Researcher: The target is a SixA phosphatase family protein from Cyclobacteriaceae.

Target sequence: MTKELMLMRHGEAEPGNSQSGDFNRKLTHFGENQVRRLAEMLKSNTQEVDLLIHSTALRCKLTADLMGNTLKPRKTTASQGIYRAGHLELLGLINEWDIAINKVILVGHNPTISFMVSYLTGEQHILLLPGMMARIHFEGHAWDEVSKDSGVLAEVLQ

Starting minibinder: QRLRFRDANPPVELASAIAASFGRNVAFSRRIRQRSPDATLAGTVRVRNRDGRVVSEQKVRLDPGDDQAELDAKVPAADADEGLTFEADLEPV

Here is the predicted structure of the unmutated complex.
């Protein structure tokens, strides 16, 4: 069975300020609309999502809430590890997923989320802007076999 | 690209970056990270072109405990081609 990983960068977020840290940046109104549009597009052409996993940063939680309102994933999980992760830490997280999980949306941060697309697919110069998503397919792999260049980039959505 | 600090021994690092062309601009994302923080740092990160003009700036706050911030910039391609300097002007608060 084909595994599908959808790597998504959170929607456009409010700029940082000296009064609150990066972790608590919220989505802009434009960012909310980016995410709603993507979710509706996915609903029309994506089968059931098994897992929606996201960074605990507020902008990622809000992105995941908007995605989940439309897509109704089987399970939604917050991961504190995603906020600080580099690509190897993300790979380690991916490798732990149960064989019964087939379709995953992971909401994270640049530069790591964009680099992870390139790492998994071999495609160079991938930059996910806020609210963008890359769909990656893995043929004949369990999640613990996912590694460098093991996936095929199917599309980049926005 | 280089990082400037008011302090001779800055407590932050400018971590990995990624960039791509976007129309007449170059967009890039970057991470700045607290290294061994005992204090909250706050201030501004600026991107300057070769002439020293600020072409992008972003306010930042880094709390103690290995805090980080996601930095974004979109700058004219001509400025990116000539070279950019990242300047972090952060102070304890």
């Amino acid at each position: 069975m084909t595994k599908e990983l959808m790597l998504m960068r959170h929607g456009e977020a409010e700029p940082g300020n000296s009064q609150s840290g990066d972790f608590n940046r919220k989505l802009t109104h434009f960012g909310e609309n980016q995410v709603r549009r993507l979710a509706e597009m996915l609903k029309s052409n994506t089968q059931e999502v098994d897992l929606l996993i996201h960074s605990t940063a507020l902008r990622c939680k809000l992105t995941a809430d908007l995605m989940g309102n439309t897509l109704k994933p089987r399970k939604t999980t917050a991961s504190q590890g995603i906020y600080r992760a580099g690509h190897l830490e993300l790979l380690g997280l991916i490798n732990e997923w149960d064989i019964a999980i087939n379709k995953v949306i992971l909401v994270g941060h640049n530069p790591t989320i964009s680099f992870m697309v390139s790492y998994l697919t071999g495609e160079q110069h991938i930059l996910l802007l806020p609210g963008m998503m890359a769909r990656i397919h893995f043929e004949g792999h369990a999640w613990d076999e996912v590694s460098k260049d093991s996936g095929v980039l199917a599309e980049v959505l926005q | 690209q280089r990082l400037r600090f008011r302090d001779a021994n800055p407590p932050v690092e400018l971590a990995s970056a990624i960039a791509a062309s976007f129309g007449r601009n170059v967009a890039f994302s970057r991470r700045i990270r607290q290294r061994s923080p005992d204090a909250t740092l706050a201030g501004t990160v600026r991107v300057r072109n070769r002439d020293g003009r600020v072409v992008s700036e972003q306010k930042v706050r880094l709390d103690p405990g290995d805090d980080q911030a996601e930095l974004d910039a979109k700058v004219p391609a001509a400025d990116a081609d000539e070279g950019l300097t990242f300047e972090a002007d952060l102070e304890p608060v």

Modeller: All structures and effects on binding discussed here are inferred by computation, not observed in experiments.

Researcher: The binder's Glu70 forms salt bridges with target Arg9 and Arg59, hydrogen-bonds to His10, Asp22 and Asn110, and rests against His109. What does E70R do?

Modeller: It comes out far behind in the prediction, with no reliable bound pose. Reversing the charge probably turns attraction to those arginines into repulsion.

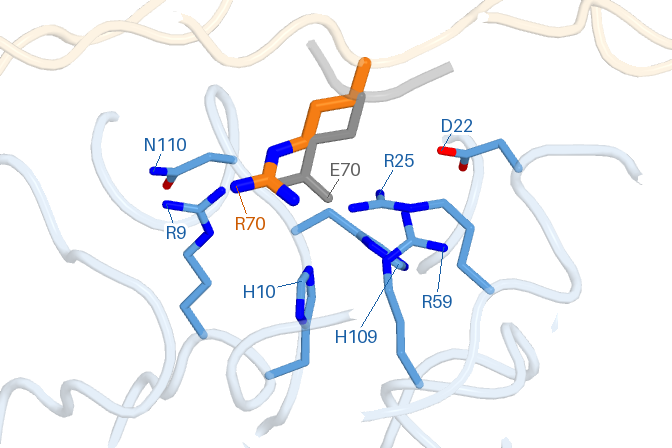
E70R overlaid on the parent's pose, with the old side chain gray, the new one orange and target residues, including Arg9, His10 and Arg59, blue. Only one of the repeated predictions is pictured each time, with dashes for its possible hydrogen bonds; the text goes by what most predictions agree on, which may be fewer bonds.

Researcher: Binder Asp72 also pairs with target Arg9. What about D72E?

Modeller: This mutant underperforms in silico and cannot be placed with confidence. The charge is unchanged, so the salt bridge may depend on aspartate's shorter reach.

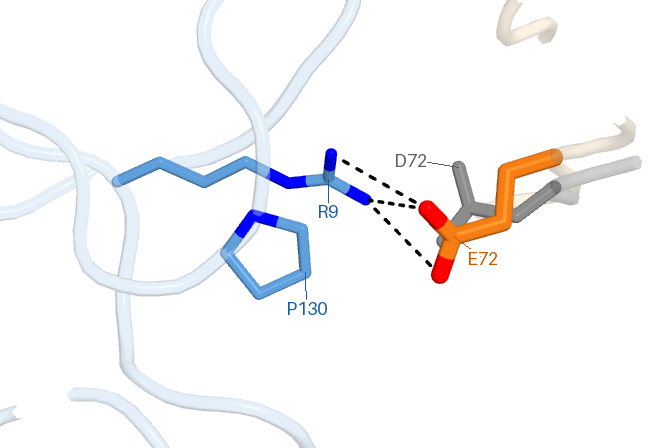
D72E beside target Arg9 and Pro130.

Researcher: And A69R, where the binder's alanine lies against target Asp22?

Modeller: It is expected to reduce affinity, and the binding mode becomes uncertain. Arginine could in principle pair with aspartate, but there may be too little room.

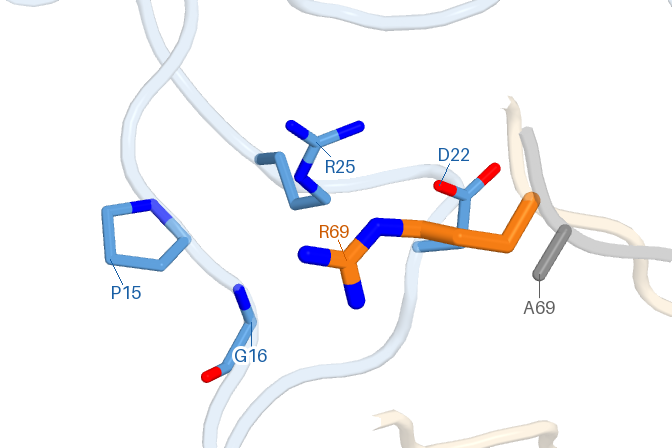
A69R near target Asp22 and Arg25.

Researcher: R31E/A69P changes that alanine along with binder Arg31, which hydrogen-bonds to target Thr112 and the Ala85 backbone. How does it fare?

Modeller: It falls far behind in the prediction, without a dependable pose. Glutamate cannot donate arginine's hydrogen bonds, and proline tends to distort strands, so either could be responsible.

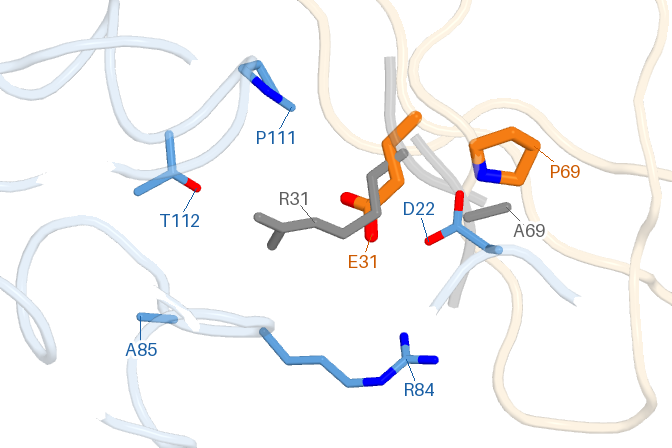
R31E/A69P with target Asp22, Ala85 and Thr112.

Researcher: Binder Gln68 leans on target Tyr83 and hydrogen-bonds to its backbone. What happens with Q68E?

Modeller: Affinity is expected to drop, and no clear complex emerges. Replacing the amide with a carboxylate removes a hydrogen-bond donor, which the target backbone may need.

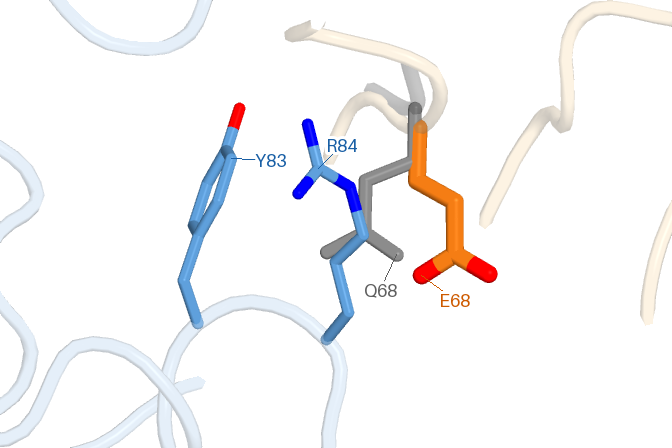
Q68E beside target Tyr83 and Arg84.

Researcher: Binder Ala42 touches target Ser18, while binder Arg61 hydrogen-bonds to that serine's backbone and follows the loop through Gly21. What about A42Q/R61H?

Modeller: The pair underperforms in silico, leaving the binder's placement unresolved. Histidine may be too short to follow the loop, or glutamine may crowd it.

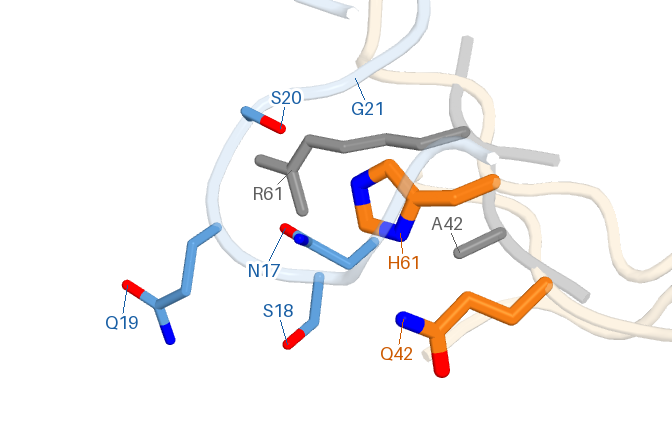
A42Q/R61H along target residues Asn17 to Gly21.

Researcher: Next is I18V/V60I. Binder Ile18 sits against target Pro111 and Ser114, and binder Val60 only grazes target Asn17.

Modeller: This mutant comes out far ahead in the prediction and becomes the parent sequence. Val18 contacts target Pro111 and Leu127, while Ile60 remains marginal. Binder Arg31 gains contact with target Pro111, and binder Arg33 and Asp66 with target Arg84, though Glu70 loses its bond to target Asp22 and its packing against Asn110. The smaller valine may let the binder settle differently, but neither mutation can be credited alone.

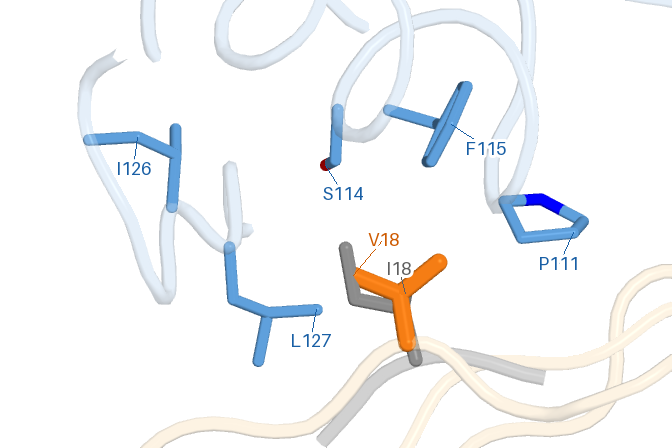
I18V among target Pro111, Ser114, Phe115 and Leu127.

Researcher: And K59S/G65F? Binder Lys59 brushes target Gly16 and Asn17, while Gly65, in a binder loop, makes no lasting contact.

Modeller: It outperforms the parent sequence in silico, and both mutations are kept. Ser59 lies against target Asn17, and their backbones hydrogen-bond. Phe65 finds no steady partner, but neighbouring Asp66 trades target Arg84 for Gly21 and Asp22. A smaller residue at 59 may let the backbones approach, or Phe65 may reshape its loop.

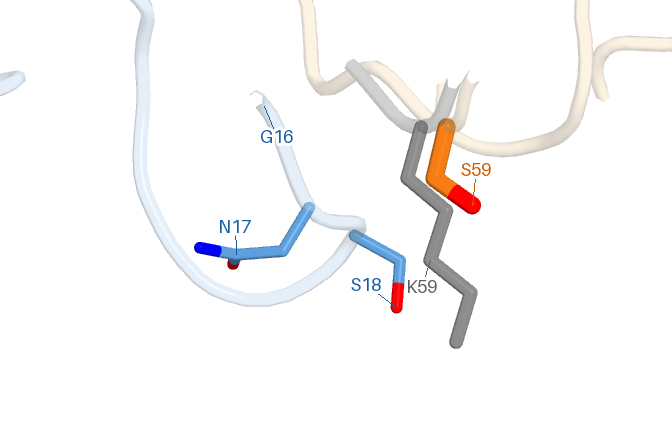
K59S beside target Gly16, Asn17 and Ser18.

Researcher: What does A69I do to the binder's contact with target Asp22?

Modeller: It is expected to reduce affinity sharply. Ile69 still touches Asp22, but binder Ala42 and Ser59 lose hold of target Ser18 and Asn17, and binder Asp66 comes close to the like-charged Asp22. As with arginine, extra bulk seems hard to accommodate here.

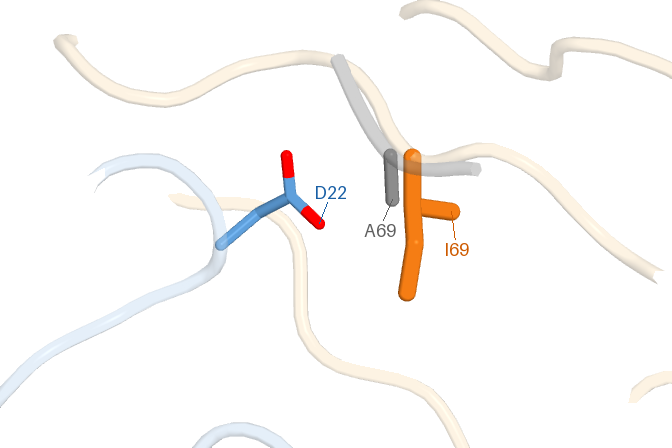
A69I beside target Asp22.

Researcher: How about Q68H, at the binder glutamine that bonds to target Tyr83?

Modeller: That comes out behind in the prediction. His68 keeps the hydrogen bond and adds contact with target Arg84, but binder Arg33 and Ser59 lose their bonds to the target backbone. A donor alone is apparently insufficient, and the rigid ring may shift the surrounding fit.

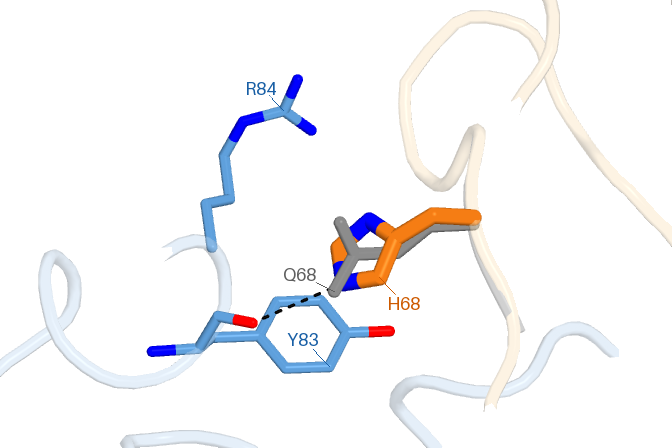
Q68H with target Tyr83 and Arg84.

Researcher: R30L/E70K alters binder Arg30, which skims target Pro111, and Glu70, the partner of target Arg9 and Arg59. What is the result?

Modeller: It underperforms by a wide margin in silico and has no trustworthy pose. A positive charge at 70 is the likely cause, given E70R, although Leu30 may contribute.

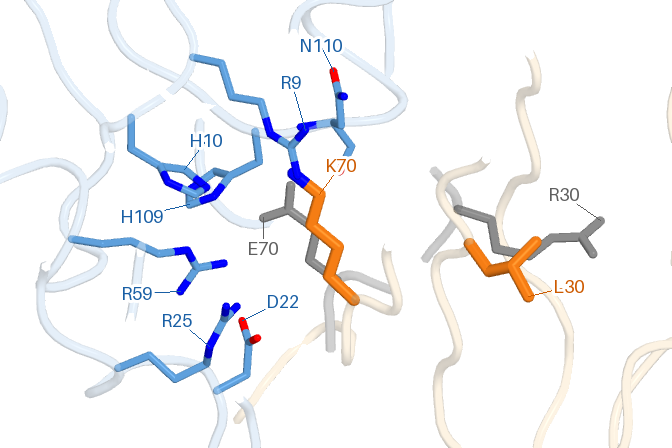
R30L/E70K overlaid on the parent's pose, with target Arg9, His10 and Arg59.

Researcher: Binder Val18 now nestles against target Pro111, Ser114 and Phe115, and binder Arg33 touches target Arg84 and bonds to its backbone. What about V18S/R33H?

Modeller: A large reduction in affinity is expected. The binder's new serine hydrogen-bonds to the Pro111 backbone but gives up Ser114 and Phe115, while His33 has no stable contact. Lost nonpolar packing and histidine's shorter reach could both matter.

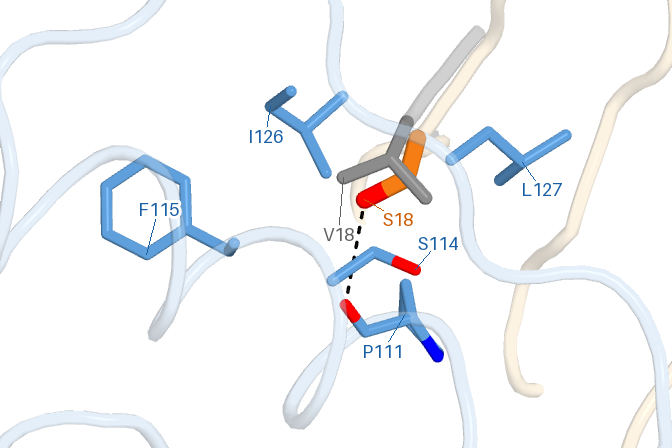
V18S among target Pro111, Ser114 and Phe115.

Researcher: And A42D/Q68E, at the binder residues touching target Ser18 and Tyr83, respectively?

Modeller: The prediction puts it far behind, with no convincing bound arrangement. Glu68 again lacks a donor, and Asp42 may fit poorly against the target loop.

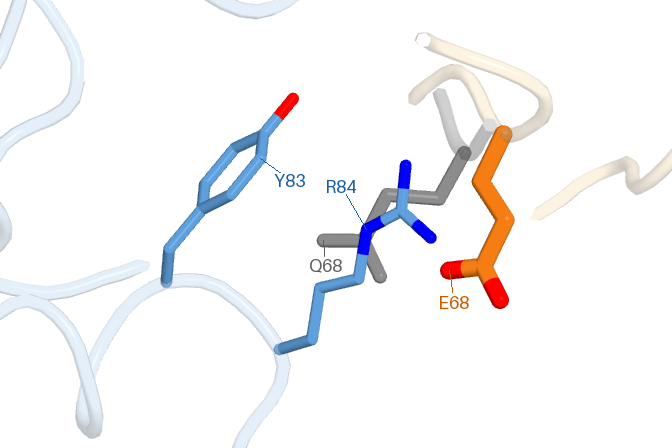
Q68E from the A42D/Q68E mutant, with target Tyr83 and Arg84.

Researcher: What does Q68E alone do in this parent sequence, where Gln68 still bonds to target Tyr83?

Modeller: It underperforms heavily in silico, and the pose is again uncertain. Glu68 could therefore account for the double mutant's result, leaving the effect of Asp42 unknown.

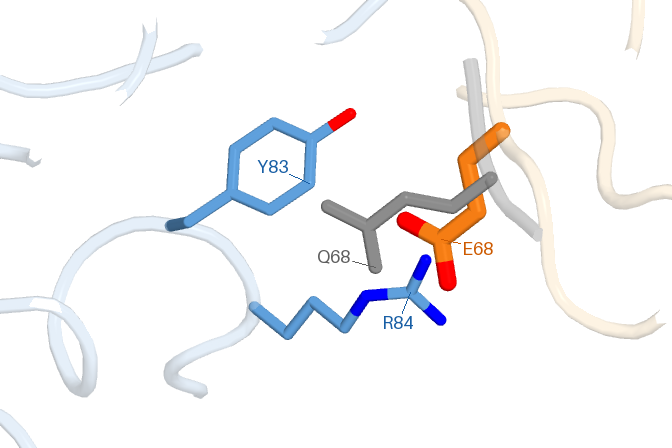
Q68E alone, with target Tyr83 and Arg84.

Researcher: Binder Ala27 just reaches target Leu127. What happens with A27T?

Modeller: It is expected to enhance affinity and joins the parent sequence. Thr27 presses against Leu127, as does binder Val18, while Glu70 adds packing with target His10 and a hydrogen bond to His109. Threonine suits strands, and its branched side chain probably fills space that alanine leaves open.

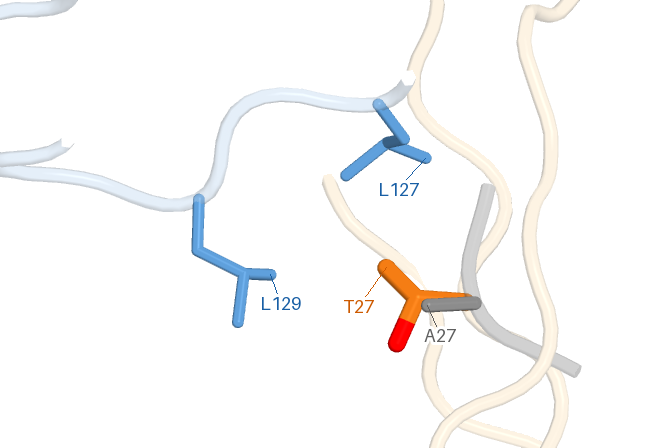
A27T beside target Leu127 and Leu129.

Researcher: Which design is best overall?

Modeller: The one carrying I18V/A27T/K59S/V60I/G65F. It comes out far ahead of the start in the prediction, with a confidently modelled interface.

Final sequence: QRLRFRDANPPVELASAVAASFGRNVTFSRRIRQRSPDATLAGTVRVRNRDGRVVSEQSIRLDPFDDQAELDAKVPAADADEGLTFEADLEPV

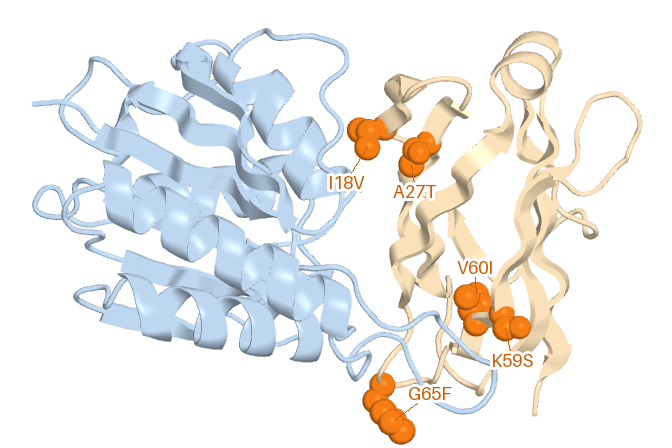
The final complex, with the target pale blue, the binder pale orange and side chains that differ from the start as orange spheres.

Researcher: What does this target want from a binder?

Modeller: The predictions favor an acidic anchor on the binder's strand from 68 to 72: Glu70 facing target Arg9, His10, Arg59 and His109, and the short Asp72 pairing with Arg9. Alongside, they prefer a small Ala69 against target Asp22 and the neutral amide of Gln68 at target Tyr83.

They also favor compact, branched side chains, such as binder Val18 and Thr27, on the target's nonpolar patch of Pro111, Phe115 and Leu127. Long arginines at binder positions 31, 33 and 61 reach the target backbone, and small residues at 42 and 59 sit against the target's Asn17 and Ser18. Apart from Thr27, these preferences rest on paired mutations and are less certain.

The predictions argue against positive charge at binder position 70, a longer acid at 72, bulk at 69, and glutamate or histidine at 68.